# Designing a minibinder against Galdieria Pcc1

The target is the transcription factor Pcc1 from Galdieria.

Target sequence: MESESSTWPCYEEHWVPFASPDLALVALKSIQADPELRPNQVKRILSVQDNSLHVQLYAKDERALRMALQSLQQMIYVVQTAITWFSTDYWKTAA

Starting binder: MSEEMKKRLETIFKVFKTFSRKRAERIIRVLITLLEVFPKEYSEEQIEFIYVGLKKLYELIRKKEEEENQ

Co-folded model of the target and the binder:
């Protein structure tokens, strides 16, 4: 929600596409299980919108925002890789 | 499990060997989450495939811990 922006003045949002809303939900659930490393410097809010993972990042300063975004991009890459290898869609196309 | 699935696991396992412990733990979490979100979409053979992947990832984590102790 927007109330977090007054405490955390730096903000970015991103939409990361997936093949379906359920796959975006897999990304959301798996990333949320990783606790925020710097919870007093960064607030991370994840949700599913259509086929996309909607990411909202609030940070106390630009350095914290950049580091949080970089960490999130690495987590998203791992999720996308695992989905590619282990989702049900993989077996349909690979056969 | 089919021979095609076994070959895919072998390819995937080569990539797993390059992972840090943290990345391996993250993959484990994604696999568990796939089963949670798609509880009825996986066949028994596909569940076996995921299970073998999980076992390999736990094995790699243990091996990395042993290497740190040497």
């Amino acid at each position: 929600m927007e109330s977090e922006s007054s405490t955390w003045p730096c903000y970015e949002e991103h939409w990361v596409p997936f093949a379906s809303p359920d796959l975006a939900l897999v990304a959301l659930k798996s990333i949320q299980a990783d606790p925020e490393l710097r919870p007093n410097q960064v607030k991370r809010i994840l949700s599913v919108q259509d086929n996309s993972l909607h990411v909202q990042l609030y940070a106390k300063d630009e350095r914290a925002l950049r580091m949080a975004l970089q960490s999130l991009q690495q987590m998203i890459y791992v999720v996308q890789t695992a989905i590619t290898w282990f989702s049900t869609d993989y077996w349909k196309t690979a056969a | 499990m089919s021979e095609e699935m076994k070959k895919r696991l072998e390819t995937i396992f080569k990539v797993f060997k390059t992972f840090s412990r943290k990345r391996a733990e993250r993959i484990i979490r994604v696999l568990i989450t796939l089963l949670e979100v798609f509880p009825k979409e996986y066949s028994e053979e596909q569940i076996e495939f995921i299970y073998v992947g999980l076992k390999k990832l736990y094995e790699l984590i243990r091996k990395k811990e042993e290497e740190e102790n040497q």

All structures and binding changes here come from computational prediction, with nothing measured.

## E4->W and V37->E

Binder E4, in helix 1, grazes target A94 and A95, while V37, in helix 2, rests on target D22 and V26. Replacing both is predicted to be harmful. W4 reaches target W91 and A94, and E37 forms a salt bridge with K29, but binder Y42 loses its hydrogen bond to the target's F86 backbone. The new charge pair may be a poor trade for valine's packing, though either replacement could be responsible.

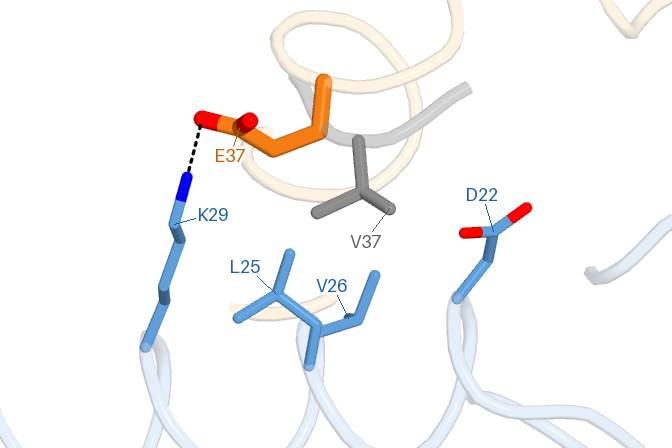
V37->E beside target D22, L25, V26 and K29, with the old side chain gray, the new one orange and the target blue. Dashes in these pictures mark polar contacts in a single prediction; only those that persist from model to model count as bonds in the text.

## F38->M

In the loop after helix 2, binder F38 lies against target D22 and L23. Methionine here is predicted to be harmless, though no improvement, so the parent stays. It keeps both contacts, suggesting that a long hydrophobic side chain serves as well as a ring.

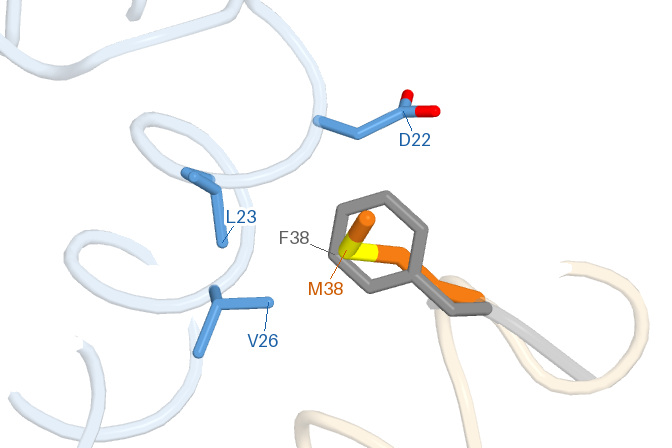
F38->M with target D22, L23 and V26.

## E4->A and R8->F

Binder E4 is peripheral, whereas R8 hydrogen-bonds to target Y90 and packs against Y90, W91 and A94. The pair is predicted to be harmless, without earning a place. A4 only brushes W91. F8 keeps the packing and adds target W85, perhaps offsetting the hydrogen bonds lost from R8 and binder Y42.

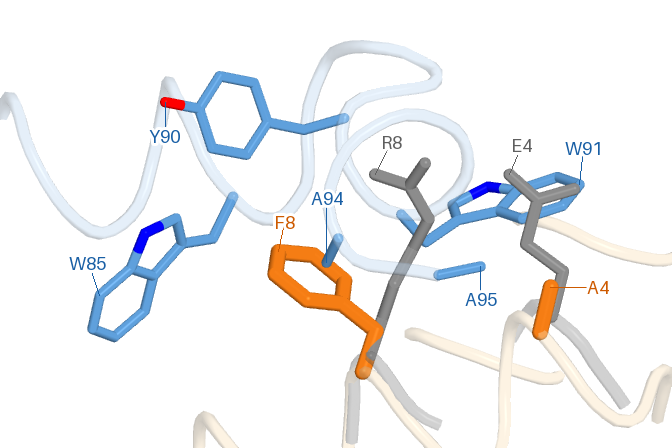
R8->F and E4->A with target W85, Y90, W91, A94 and A95.

## I50->V

Binder I50, in helix 3, hardly reaches target F86. Valine is predicted to be helpful, and this variant becomes the parent. Although smaller, V50 packs against F86, possibly because losing a methyl group lets the helix settle closer.

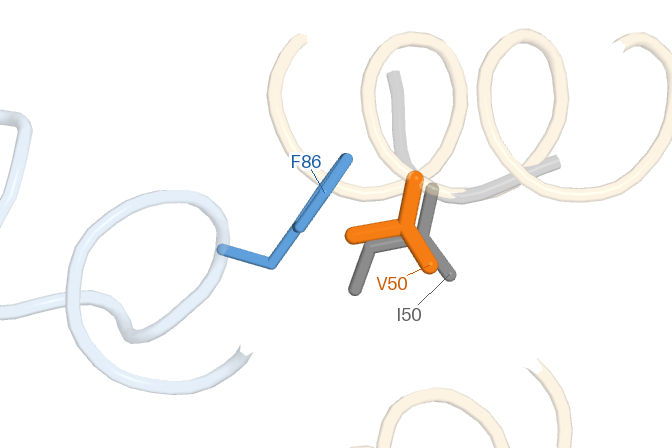
I50->V with target F86.

## F38->V and E41->D

Both binder residues sit in the same loop, F38 against target D22 and L23, and E41 just brushing T88. Together the replacements are predicted to be very harmful. The binder shifts, V38 misses L23, and D41 approaches the like-charged target D22. Lost hydrophobic reach and repulsion may both contribute.

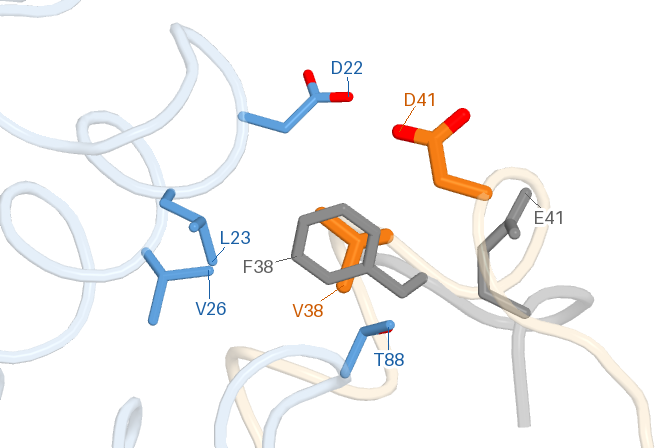
F38->V and E41->D with target D22, L23, V26 and T88.

## I12->Y and K40->N

Binder I12, in helix 1, contacts target W85 and F86, while loop residue K40 has no stable partner. This combination is predicted to be helpful and is carried forward. Y12 keeps both aromatic neighbors, and binder F19 gains target Y77. With N40 still away from the target, tyrosine is the more obvious explanation, but neither replacement is tested alone.

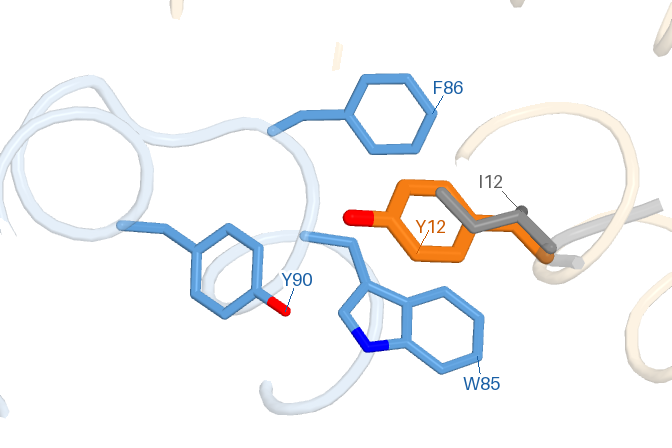
I12->Y with target W85, F86 and Y90.

## R26->H and E41->Y

From helix 2, binder R26 makes a salt bridge with target D34 and lies along M75, V78 and V79. Binder E41 skims target T88. The variant is predicted to be strongly harmful. H26 hydrogen-bonds to target S30 but gives up D34 and V79, while Y41 remains peripheral. Losing arginine's reach and charge seems the likelier cause.

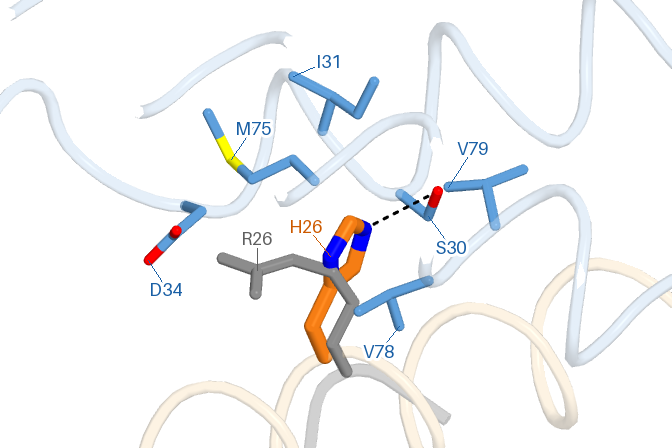
R26->H with target S30, I31, D34, M75, V78 and V79.

## L31->Y and F38->N

Binder L31, in helix 2, touches target F86, and F38 covers target D22 and L23. Changing both is predicted to be very harmful. Y31 adds target A82, and N38 hydrogen-bonds to D22 but leaves L23. As with valine, a short residue at 38 may uncover that leucine, although the bulkier Y31 could share the blame.

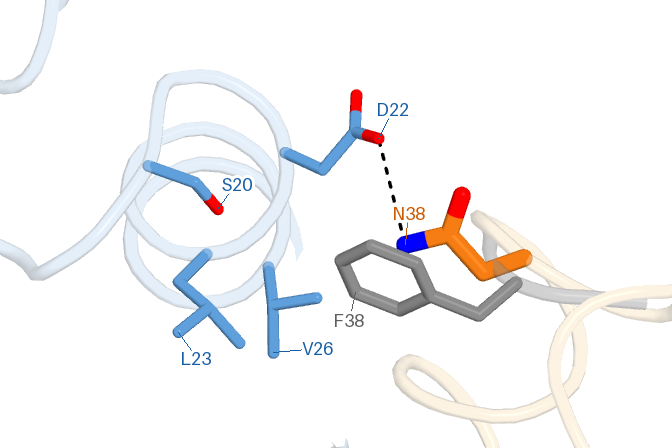
F38->N with target S20, D22, L23 and V26.

## R23->W

In the parent, binder R23 of helix 2 lies on target Y77 and V78. Tryptophan is predicted to be severely harmful. It retains those contacts, but binder F19 loses Y77, and binder R26 loses V78 and V79. The rigid indole probably crowds its neighbors off the target.

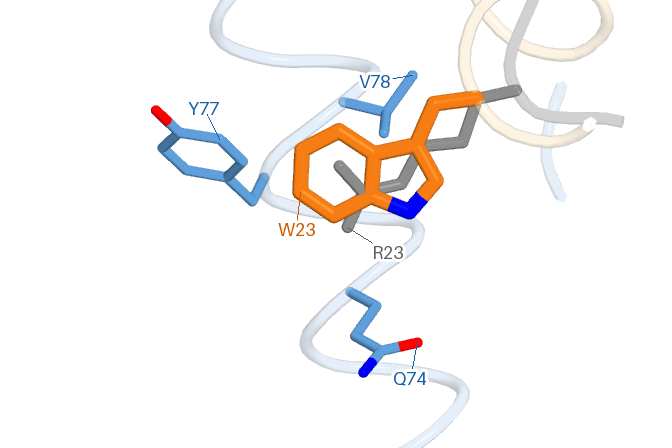
R23->W with target Q74, Y77 and V78.

## R23->N and I27->M

Binder R23 contacts target Y77 and V78, and I27, a turn along, also touches V78. The double replacement is predicted to be helpful, giving a new parent. N23 hydrogen-bonds to target Q74, while M27 extends across V78, T81 and A82. A compact polar residue beside a flexible hydrophobic one seems to suit this surface, but their contributions cannot be separated.

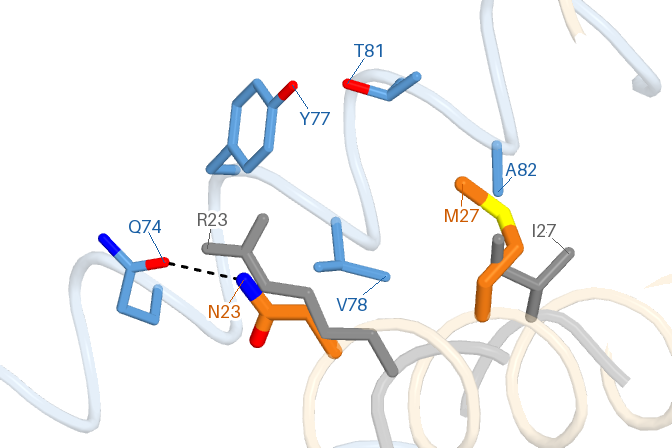
I27->M and R23->N with target Q74, Y77, V78, T81 and A82.

## Y12->I and V30->A

Binder Y12 packs against target W85 and F86 and, in this parent, hydrogen-bonds to Y90. Binder V30, in helix 2, meets target S30, V79 and A82. Shrinking both is predicted to be harmless, and the parent is retained. I12 loses the hydrogen bond and A30 keeps only V79, but binder L31 and L34 gain A82, perhaps compensating. Tyrosine at 12 therefore looks optional in this setting.

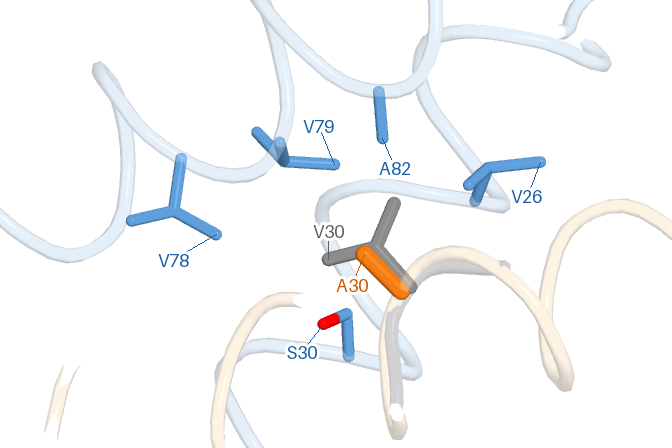
V30->A with target V26, S30, V78, V79 and A82.

## F19->W and I32->K

Binder F19, in the loop after helix 1, touches target Y77, while I32 in helix 2 has no lasting target contact. These replacements are predicted to be harmless but bring no gain and are dropped. W19 hydrogen-bonds to Y77 and adds V78 and T81, and K32 stays clear. Binder V50 loses target F86, which may cancel any benefit.

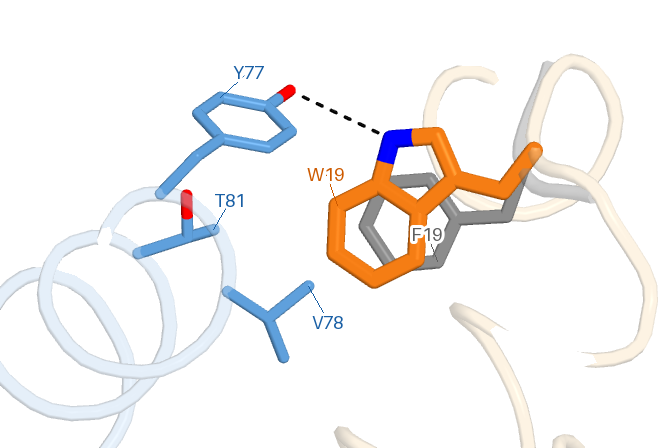
F19->W with target Y77, V78 and T81.

## E41->D and S43->T

In the binder loop before helix 3, E41 grazes target T88 and S43 has no consistent contact. The pair is predicted to be harmless, leaving the parent in place. Neither new residue engages the target any further. Since D41 is tolerated here, its earlier setback probably depended on F38->V, though the parents differ.

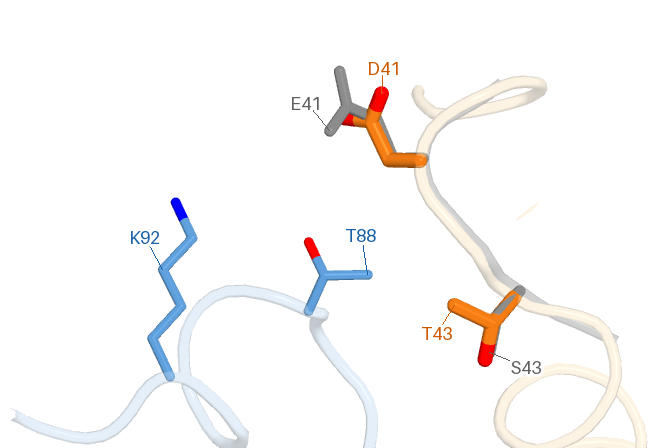
E41->D and S43->T with target T88 and K92.

## R8->Y

Binder R8 packs against and hydrogen-bonds to target Y90. Tyrosine in its place is predicted to be harmful. Y8 leaves Y90 for A94, and binder L9 and V50 both lose target F86. The earlier F8 variant kept its packing on Y90, so the trouble may be this displacement rather than an aromatic ring as such.

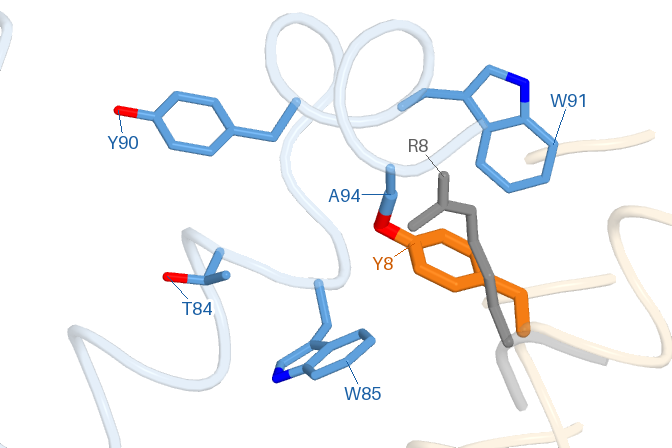
R8->Y with target T84, W85, Y90, W91 and A94.

## R29->F and L34->K

On helix 2, binder R29 contacts target S30 and A33 and forms a salt bridge with D34, while binder L34 touches target V26 and F86. The variant is predicted to be highly harmful. F29 keeps the packing without the salt bridge. K34 hydrogen-bonds to the F86 backbone, and binder Y42 loses its own bond there. Placing a charge beside target V26 and I83 is probably costly, as may be the loss of arginine.

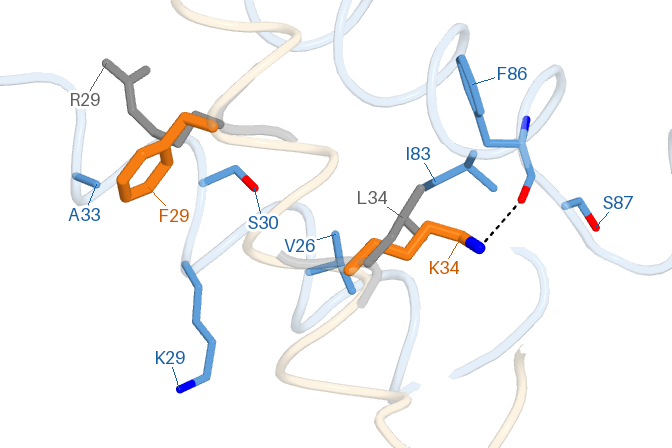
L34->K and R29->F with target V26, K29, S30, A33, I83, F86 and S87.

## R26->F and M27->A

Binder R26 pairs with target D34, hydrogen-bonds to S71 and lies along M75 and V78. Its neighbor M27 covers target V78, T81 and A82. Replacing them is predicted to be harmful. F26 packs broadly, from target S30 and I31 to V79, but loses the polar bonds, and A27 scarcely reaches V78. The extra aromatic packing apparently cannot cover these losses.

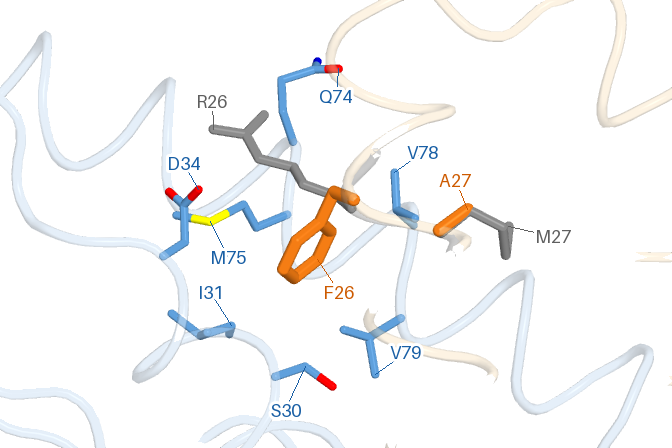
R26->F and M27->A with target S30, I31, D34, Q74, M75, V78 and V79.

## The final design

The best design carries I12->Y, R23->N, I27->M, K40->N and I50->V. It is predicted to bind far better than the starting binder, with a confidently modelled interface.

Final binder: MSEEMKKRLETYFKVFKTFSRKNAERMIRVLITLLEVFPNEYSEEQIEFVYVGLKKLYELIRKKEEEENQ

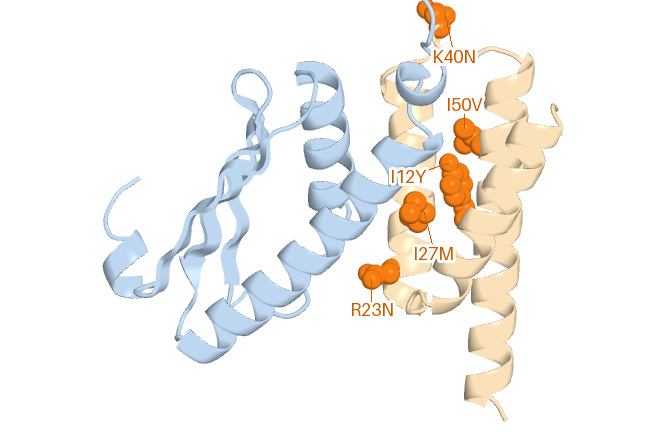
The final complex, with the target pale blue, the binder pale orange and side chains that differ from the start as orange spheres.

## What Pcc1 wants from a binder

The predictions favor hydrophobic cover over target W85, F86 and W91, supplied by binder M5, L9, Y12, V15, F16, L31, L34, F49 and V50. Many of these are never varied, so their role is inferred from contacts. At the edge of this patch, binder R8 engages target Y90 and Y42 bonds to the F86 backbone, although one variant loses both hydrogen bonds without penalty.

Along helix 2, they favor a compact polar residue at 23 near target Q74, together with methionine at 27 over V78, T81 and A82. Arginines at 26 and 29 pair with target D34, and every variant that removes one fares worse, though always alongside another replacement. Binder 34 and 37 appear best kept hydrophobic against target V26, and 38 seems to need the reach of phenylalanine or methionine to cover L23.

The predictions argue against tryptophan at binder 23 and tyrosine at 8 and, less directly, against charges at 34 or 37 and short side chains at 38. Binder 32, 41 and 43 lie at or beyond the rim and tolerate some change. Added contacts alone are a poor guide, since a larger side chain often gains them while other residues lose theirs.